Client: My target is an AsnC/Lrp ligand binding domain-containing transcription regulator: MKACVLLRCRPGTYREVVKKVESMIDVKTVFPSLGRWEVVLKIEANNIRGLANAIRRLRAIEEIEFSETLIELPGAG

My starting antibody Fv is: VH: EVQLVESGGSVVQPGRALRLSCAASGITFSDNKSYWVRQAPGKGLEWLGVIRDNDDRAYYADSVKGRFTISRDNSKNTLYLQMNSLRIEDTAVYYCAKPDDDDDDLDGYMVVWGQGTTVTVSS VL: QSVLTQPRSVSGSPGQSVTISCTGTSSNIRAFVDLSWYQQHPGKAPKFMIYDASKRASGVPDRFSGSKSGNTASLIISGLQAEDEADYYCSSYVPGTGSVFGGGTQLTVL

Predicted structure:
Amino acid sequence: MKACVLLRCRPGTYREVVKKVESMIDVKTVFPSLGRWEVVLKIEANNIRGLANAIRRLRAIEEIEFSETLIELPGAG
Amino acid sequence: EVQLVESGGSVVQPGRALRLSCAASGITFSDNKSYWVRQAPGKGLEWLGVIRDNDDRAYYADSVKGRFTISRDNSKNTLYLQMNSLRIEDTAVYYCAKPDDDDDDLDGYMVVWGQGTTVTVSS
Amino acid sequence: QSVLTQPRSVSGSPGQSVTISCTGTSSNIRAFVDLSWYQQHPGKAPKFMIYDASKRASGVPDRFSGSKSGNTASLIISGLQAEDEADYYCSSYVPGTGSVFGGGTQLTVL
């Protein structure tokens, strides 16, 4: 089960956020987007609770001011 | 019942390599994350790293990054720790650990532990 | 170096209560993610005791409890018994680092 997470960071902190999320085991892909204030990442987990646990760990990062999670629709093709 | 059993600990010289194994029964390495932890004589616990349940992606503590590699063989239900360029400071008891497969709320916790295998690095 | 500080030792008499603290550094105030406690008897592997700061693992007696406030977590052991004599470790996930353990606290039952 996959999700795309969109992050807005405190001004001037996106590089620290990228470093922190890159070390998170459930995070597959991380890139800055739409300027230096936003980070886009992809998470994978076995189920919805695993996604929720990964998102909870993201919220430990103080520099993240706002997040939005887009969960993949299974079988959408 | 659920068991993890480490093996492969021995006495080795600095600069050598050693591979540890962790065999699981009653639980599978393919179903959740797996961890390695060590404890030097008379010291506290030190987390070493984690491997994912569905690929070979792993993350390592800075103290061992670049020297240690975590892998697994799902057909043998076995977790491995490859230790290269061993130093005297790597002398420790090495444990493998896992979350509980039956409770997703325990993801991220070291619920089940092996009894450990001892590595001594000395001249 | 540990980002979680525990007292080196604590002691208590049978039947009393003891508290073991675990303090995060000020730079990691929100580092108490996946906060857990482990008990280790000499020569034995660690045993999983408390998770999510305050929830008891299966089979752990009710006299063990946990809490957190600010940057300090506490393991409270009431009705102290001789078998509780062991080392106790807190652990937390730290973004950018992985999981970390506190330095450990030796509990002596007099």
């Amino acid at each position: 089960m996959k999700a795309c997470v969109l992050l807005r960071c405190r001004p001037g902190t996106y590089r620290e956020v990228v470093k922190k999320v890159e070390s998170m085991i459930d995070v597959k892909t991380v890139f800055p987007s739409l300027g230096r204030w936003e980070v886009v990442l992809k998470i994978e987990a076995n189920n919805i609770r695993g996604l929720a646990n990964a998102i909870r760990r993201l919220r430990a990062i103080e520099e993240i001011e706002f997040s939005e999670t887009l969960i993949e629709l299974p079988g959408a093709g | 019942e659920v068991q993890l059993v480490e093996s492969g600990g021995s006495v080795v010289q600095p600069g050598r390599a050693l591979r540890l194994s962790c065999a699981a029964s009653g639980i599978t390495f393919s179903d959740n994350k797996s961890y390695w932890v060590r404890q030097a004589p008379g010291k506290g616990l030190e987390w070493l790293g984690v491997i994912r349940d569905n690929d070979d992606r792993a993350y390592y503590a800075d103290s061992v990054k670049g020297r240690f590699t975590i892998s697994r063989d799902n057909s043998k239900n076995t977790l491995y720790l490859q230790m290269n360029s061993l130093r005297i400071e790597d002398t420790a008891v090495y444990y493998c650990a896992k979350p509980d497969d039956d409770d997703d709320d325990l993801d991220g916790y070291m619920v089940v532990w092996g009894q450990g295998t001892t590595v001594t690095v000395s001249s | 170096q540990s980002v979680l500080t525990q007292p080196r030792s604590v002691s208590g008499s049978p039947g009393q209560s003891v508290t073991i603290s675990c303090t995060g550094t000020s730079s990691n105030i929100r580092a108490f993610v996946d906060l857990s406690w482990y008990q280790q008897h000499p020569g034995k592997a660690p045993k999983f005791m408390i998770y999510d700061a305050s929830k008891r693992a299966s089979g752990v007696p009710d006299r063990f409890s946990g809490s957190k406030s600010g940057n300090t977590a506490s393991l409270i052991i009431s009705g102290l018994q001789a078998e509780d004599e062991a080392d106790y470790y807190c652990s937390s996930y730290v973004p950018g680092t992985g999981s970390v353990f506190g330095g450990g606290t030796q509990l002596t039952v007099l």

How does it sit?

Consultant: The structures and outcomes here are all model predictions, so experiments might show something different. I number each chain sequentially, and residues without a chain label are the target's.

Heavy-chain CDR-H1 and CDR-H2 gather around the loop holding Ile25 and Asp26, while CDR-H3 reaches Asn47, Arg49 and Arg57. Light-chain CDR-L1 and CDR-L3 meet the helix carrying Arg56, Arg57 and Ala60, and CDR-L3 also touches Ser23 on another helix.

Client: What does light-chain D34I do?

Consultant: It replaces a CDR-L1 aspartate that forms salt bridges with Arg56 and Arg57. The mutant scores far below the start, with no reliable pose. Isoleucine cannot pair with those positive charges, which probably explains the loss.

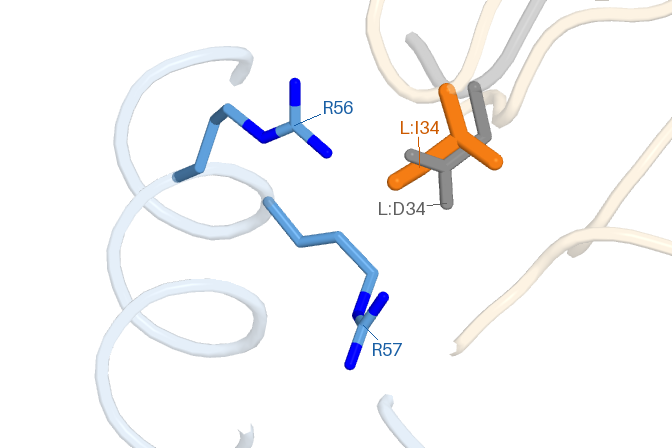
Light-chain D34I beside Arg56 and Arg57, with the old side chain gray, the new one orange and target residues blue. These views use one predicted model apiece and draw its polar contacts as dashes; the text counts only contacts that most of the models share.

Client: And light-chain I29H with G96T?

Consultant: Light-chain Ile29 grazes Glu62, and light-chain Gly96, in CDR-L3, hydrogen-bonds to Ser23 through its backbone. The pair scores level with the start. Histidine stays peripheral, while threonine keeps the bond and rests against Lys19, Lys20 and Ser23, without evident benefit.

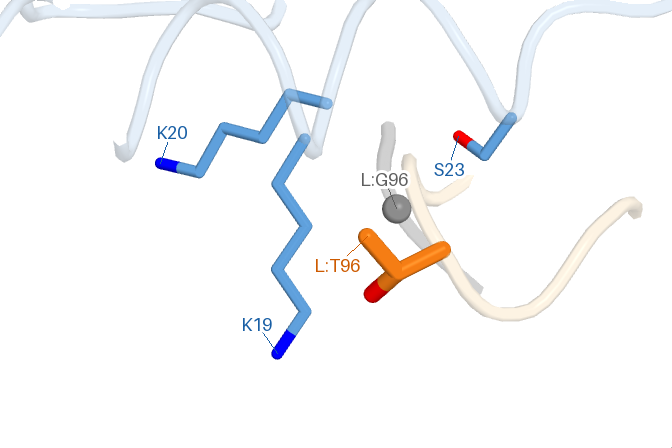
Light-chain G96T with Lys19, Lys20 and Ser23.

Client: Suppose I combine light-chain D34Q and P95Q?

Consultant: The aspartate pairs with the two arginines, and the CDR-L3 proline lies against Ala60 and Ile61. This mutant scores far below the start and cannot be placed with confidence. Losing the charge, the proline's rigid nonpolar ring, or both could be responsible.

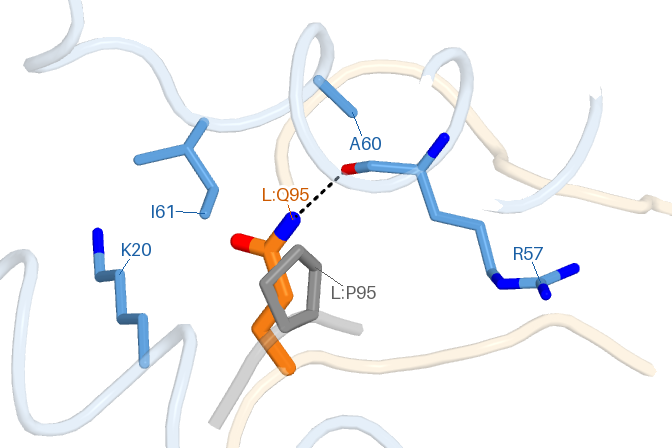
Light-chain P95Q with Lys20, Arg57, Ala60 and Ile61.

Client: How about heavy-chain A58L with light-chain G96Y?

Consultant: The CDR-H2 alanine only brushes Ile25, and the glycine bonds to Ser23. Together the swaps score below the start, leaving the pose uncertain. Tyrosine may crowd the Ser23 helix, though this mutant cannot separate the two effects.

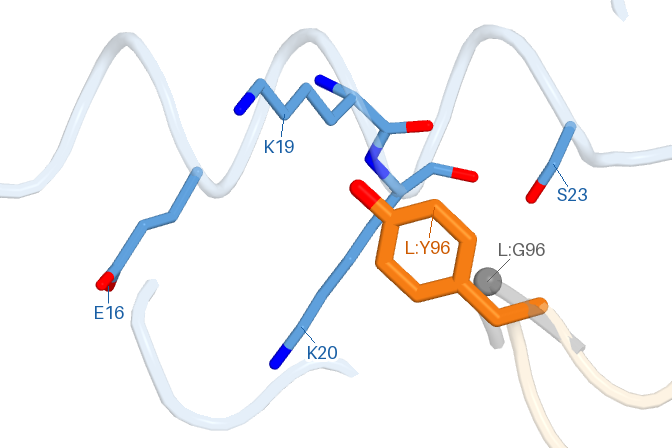
Light-chain G96Y with Glu16, Lys19, Lys20 and Ser23.

Client: What happens with heavy-chain G108R?

Consultant: That CDR-H3 glycine hardly reaches Arg57. Arginine scores above the start and is carried forward in the best design so far. It lies against Asn53 and Arg57 and hydrogen-bonds to Asn53, as heavy-chain Asp107 now does too. Filling that space seems to outweigh the like charges of Arg56 and Arg57 nearby.

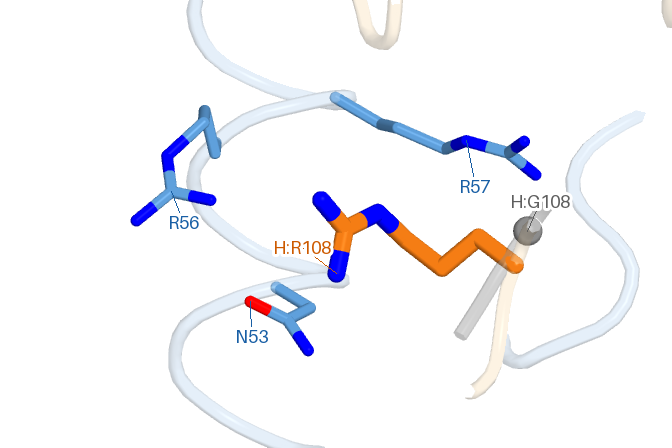
Heavy-chain G108R with Asn53, Arg56 and Arg57.

Client: Building on that, heavy-chain D53A?

Consultant: This CDR-H2 aspartate hydrogen-bonds to Asn46. The mutant scores about even with the best design so far, so the aspartate stays. Alanine drops the bond, but heavy-chain Asn54 picks up Asn46, which may compensate.

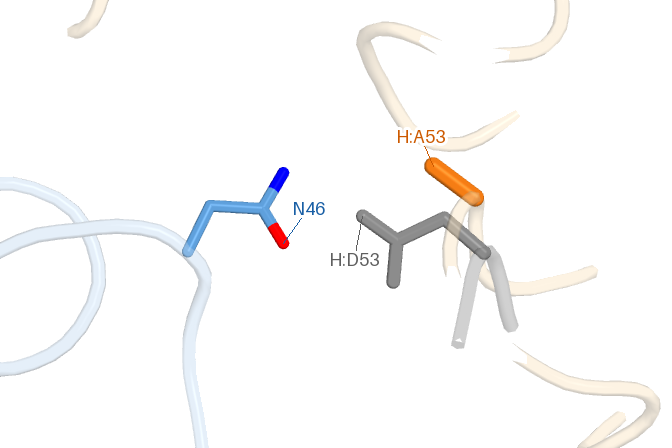
Heavy-chain D53A beside Asn46.

Client: What if I reverse the charge with heavy-chain R108D?

Consultant: The arginine bonds to Asn53 and leans on Arg57. Aspartate scores about the same and is not adopted. It keeps both contacts, though it sits near the similarly charged Asp26. Occupying the site apparently matters more than the sign of the charge.

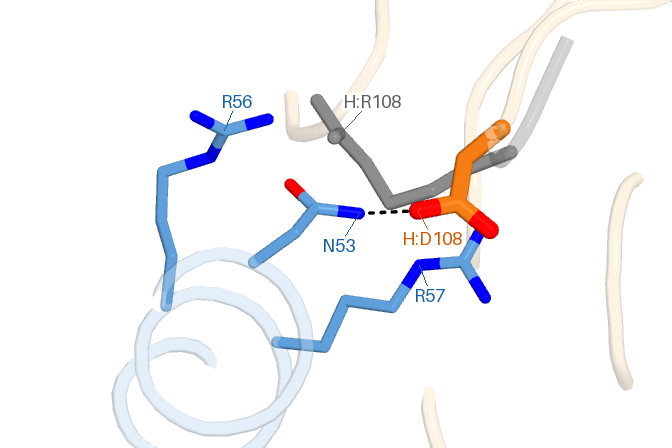
Heavy-chain R108D with Asn53, Arg56 and Arg57.

Client: And light-chain G96P?

Consultant: The glycine's backbone bonds to Ser23. With proline, the mutant scores far below the best design so far, and no dependable pose emerges. Proline lacks a backbone NH and restricts the loop's shape, either of which could disrupt that bond.

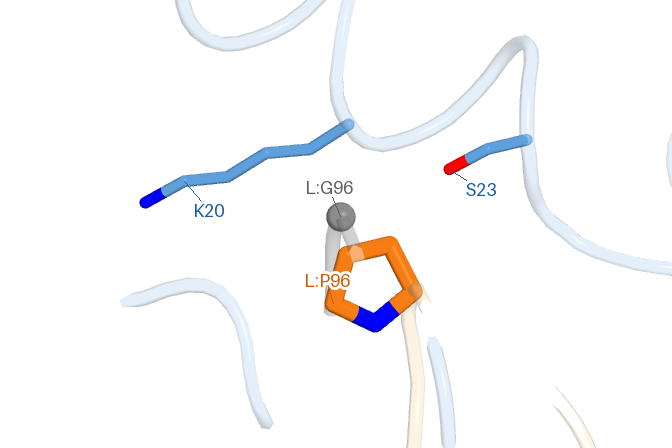
Light-chain G96P with Lys20 and Ser23.

Client: What about heavy-chain A58L alone?

Consultant: The alanine sits at the fringe of Ile25. The mutant scores on a par with the best design so far and is set aside. Leucine makes little more contact. That points to the tyrosine as the trouble in the earlier pair, although the background now differs.

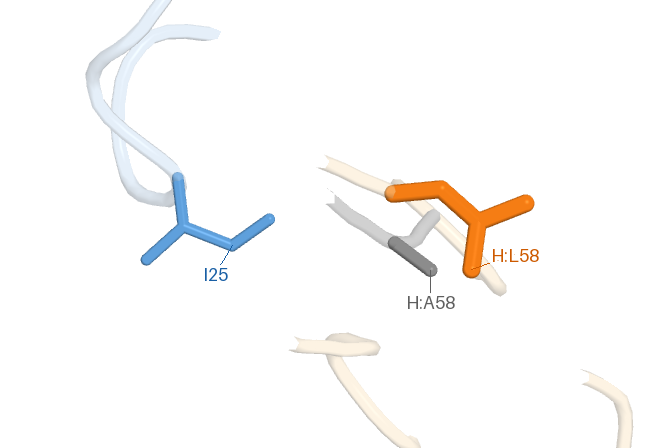
Heavy-chain A58L beside Ile25.

Client: How does light-chain V33L fare?

Consultant: This CDR-L1 valine nestles against Arg57 and Ala60. Leucine scores far below the best design so far. It keeps both contacts and adds Arg56, while several heavy-chain hydrogen bonds rearrange and heavy-chain Asp31 loses Asn46. The longer side chain may nudge the whole fit, but the contacts don't clearly explain so large a drop.

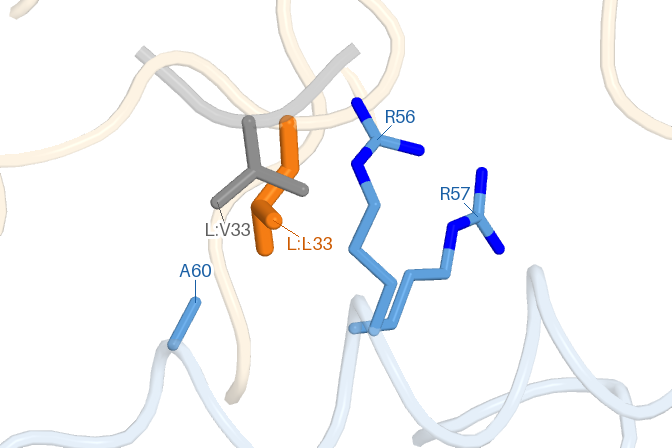
Light-chain V33L with Arg56, Arg57 and Ala60.

Client: And heavy-chain N54Q?

Consultant: The CDR-H2 asparagine just skims Glu44. The swap scores level, leaving the best design so far unchanged. Glutamine bonds to Asn46, but heavy-chain Arg52 loses its bond to the Ile25 backbone, perhaps an even trade.

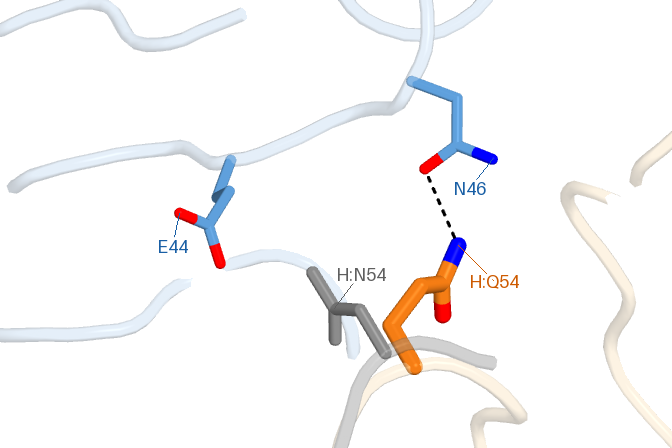
Heavy-chain N54Q with Glu44 and Asn46.

Client: What does light-chain Y93F do?

Consultant: It takes the hydroxyl off a CDR-L3 ring that rests on Arg57. This mutant scores above the best design so far and takes its place. Phenylalanine contacts Ser23 and Met24 as well as Arg57, and light-chain Gly96 gains a backbone bond with Lys20. Without the polar group, the ring probably settles more easily beside the methionine.

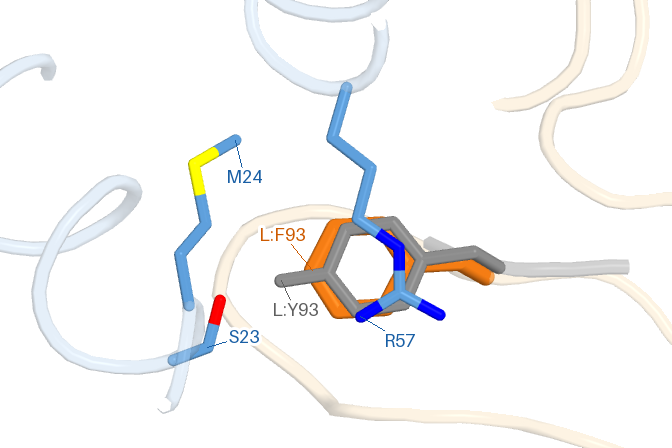
Light-chain Y93F with Ser23, Met24 and Arg57.

Client: Now heavy-chain K33H with light-chain A31K?

Consultant: The CDR-H1 lysine lies on Ile25 and forms a salt bridge with Asp26, while the CDR-L1 alanine has no lasting contact. The pair scores below the best design so far. Histidine keeps Ile25 but offers Asp26 only a hydrogen bond, and the new lysine grazes Arg59. The lost salt bridge is a plausible cause, though either swap could contribute.

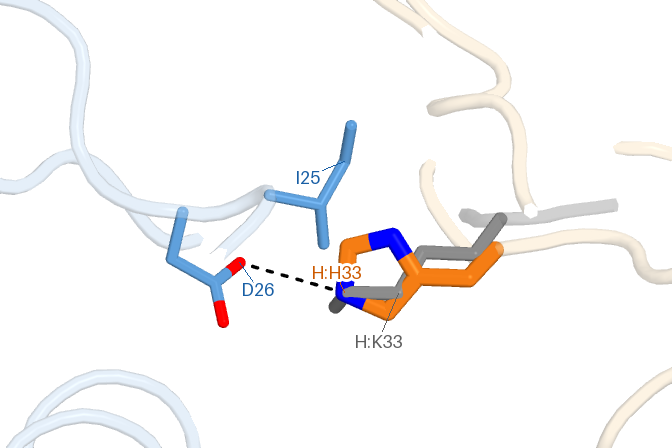
Heavy-chain K33H with Ile25 and Asp26.

Client: What about heavy-chain D105L with R108H?

Consultant: Both are in CDR-H3, where the aspartate pairs with Arg49 and the arginine bonds to Asn53, close to Arg56 and Arg57. The mutant scores above the best design so far, and both swaps are kept. Leucine lies along Arg49, with its backbone bonding to Asn53. Histidine fits against Asn53 and Arg57 and hydrogen-bonds to Asp26 and Arg57. A mostly neutral ring may suit that mix of charges, but neither swap can be credited alone.

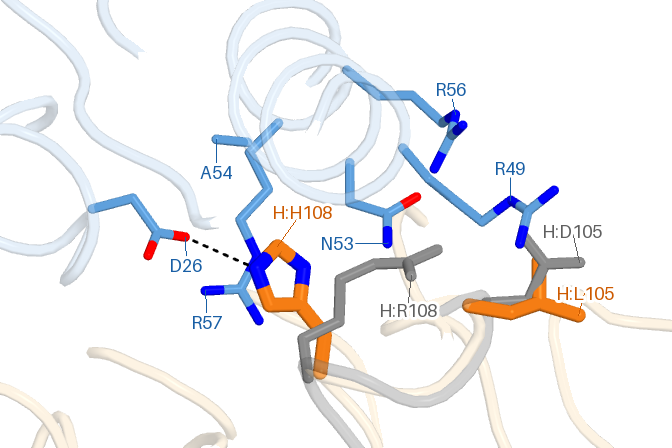
Heavy-chain D105L and R108H with Asp26, Arg49, Asn53, Ala54, Arg56 and Arg57.

Client: And light-chain D34W?

Consultant: In this design the aspartate forms a salt bridge with Arg57. Tryptophan scores far below it. The ring touches Met24, Arg57 and Ala60, but the pose shifts, and heavy-chain Lys33 and Val50 lose Asp26 and Ile25, respectively. As with the other replacements here, the missing negative charge is a likely cause, and bulk may add to it.

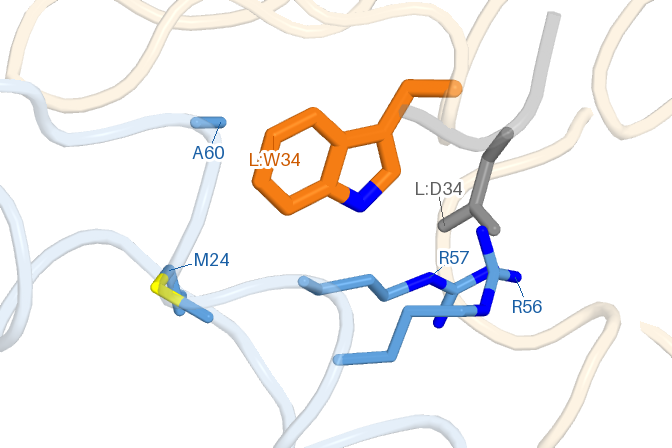
Light-chain D34W with Met24, Arg56, Arg57 and Ala60.

Client: Suppose I pair heavy-chain K33N with light-chain S99Q?

Consultant: The lysine holds Ile25 and Asp26, and the CDR-L3 serine scarcely meets Arg57. This combination scores below the best design so far. Glutamine gains a hydrogen bond to Arg57, but asparagine loses Asp26 and nearly all contact with Ile25. That again suggests the lysine matters, without isolating it.

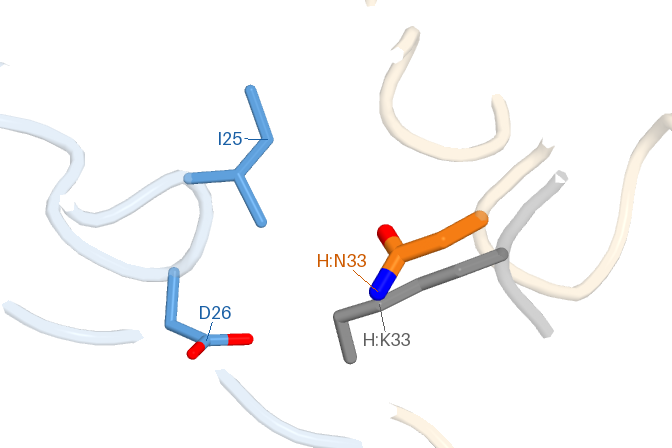
Heavy-chain K33N with Ile25 and Asp26.

Client: What if heavy-chain H108G restores the glycine?

Consultant: The histidine links Asp26, Asn53 and Arg57. Without it, the mutant scores below the best design so far. Glycine only brushes Arg57, supporting the idea that this site needs filling. It doesn't show whether histidine itself beats arginine.

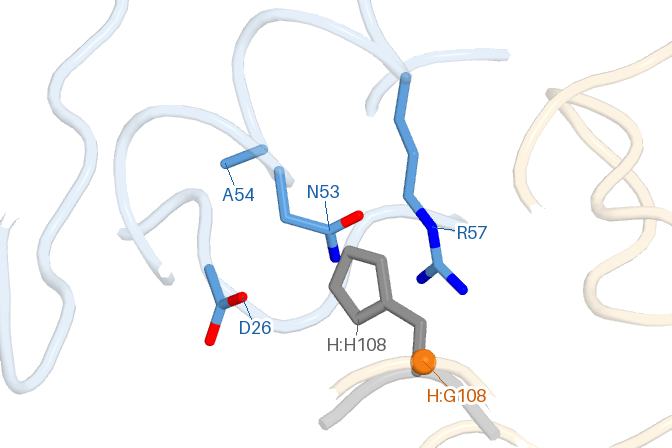
Heavy-chain H108G with Asp26, Asn53, Ala54 and Arg57.

Client: Which design is best overall?

Consultant: The one with heavy-chain D105L and G108H and light-chain Y93F. It scores far above the start, with a confidently predicted interface. Its sequence is: VH: EVQLVESGGSVVQPGRALRLSCAASGITFSDNKSYWVRQAPGKGLEWLGVIRDNDDRAYYADSVKGRFTISRDNSKNTLYLQMNSLRIEDTAVYYCAKPDDDDDLLDHYMVVWGQGTTVTVSS VL: QSVLTQPRSVSGSPGQSVTISCTGTSSNIRAFVDLSWYQQHPGKAPKFMIYDASKRASGVPDRFSGSKSGNTASLIISGLQAEDEADYYCSSFVPGTGSVFGGGTQLTVL

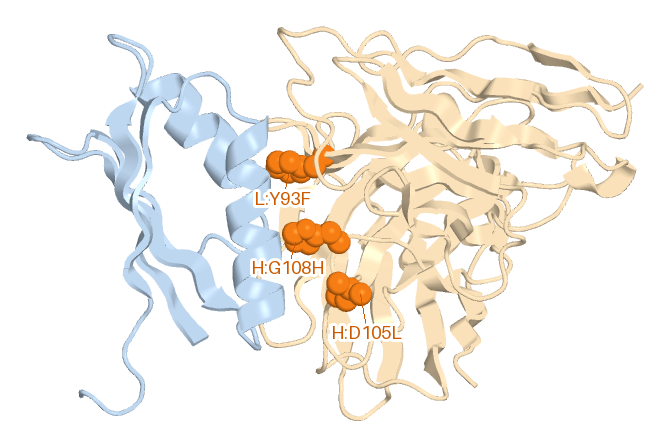
The final complex, with the target pale blue, the binder pale orange and side chains that differ from the start as orange spheres.

Client: So what does this target want from a binder?

Consultant: The predictions favor a close fit around Arg57: a negative charge at light-chain 34, a compact valine at light-chain 33, and phenylalanine at light-chain 93, reaching toward Met24. Heavy-chain 108 does better with a polar side chain that reaches Asn53 and Arg57 than with glycine. The best design pairs histidine there with leucine at heavy-chain 105, against Arg49.

At the Ile25 and Asp26 loop, they appear to favor heavy-chain Lys33, which offers both packing and a positive charge, supported by heavy-chain Val50 and Arg52. Heavy-chain 53, 54 and 58 tolerate the single swaps tried.

They argue against removing the charge at light-chain 34, lengthening light-chain 33 to leucine, and putting proline, or probably a large ring, at light-chain 96, whose backbone meets Ser23. Extra contacts alone don't guarantee stronger predicted binding, especially when the rest of the interface moves to accommodate them.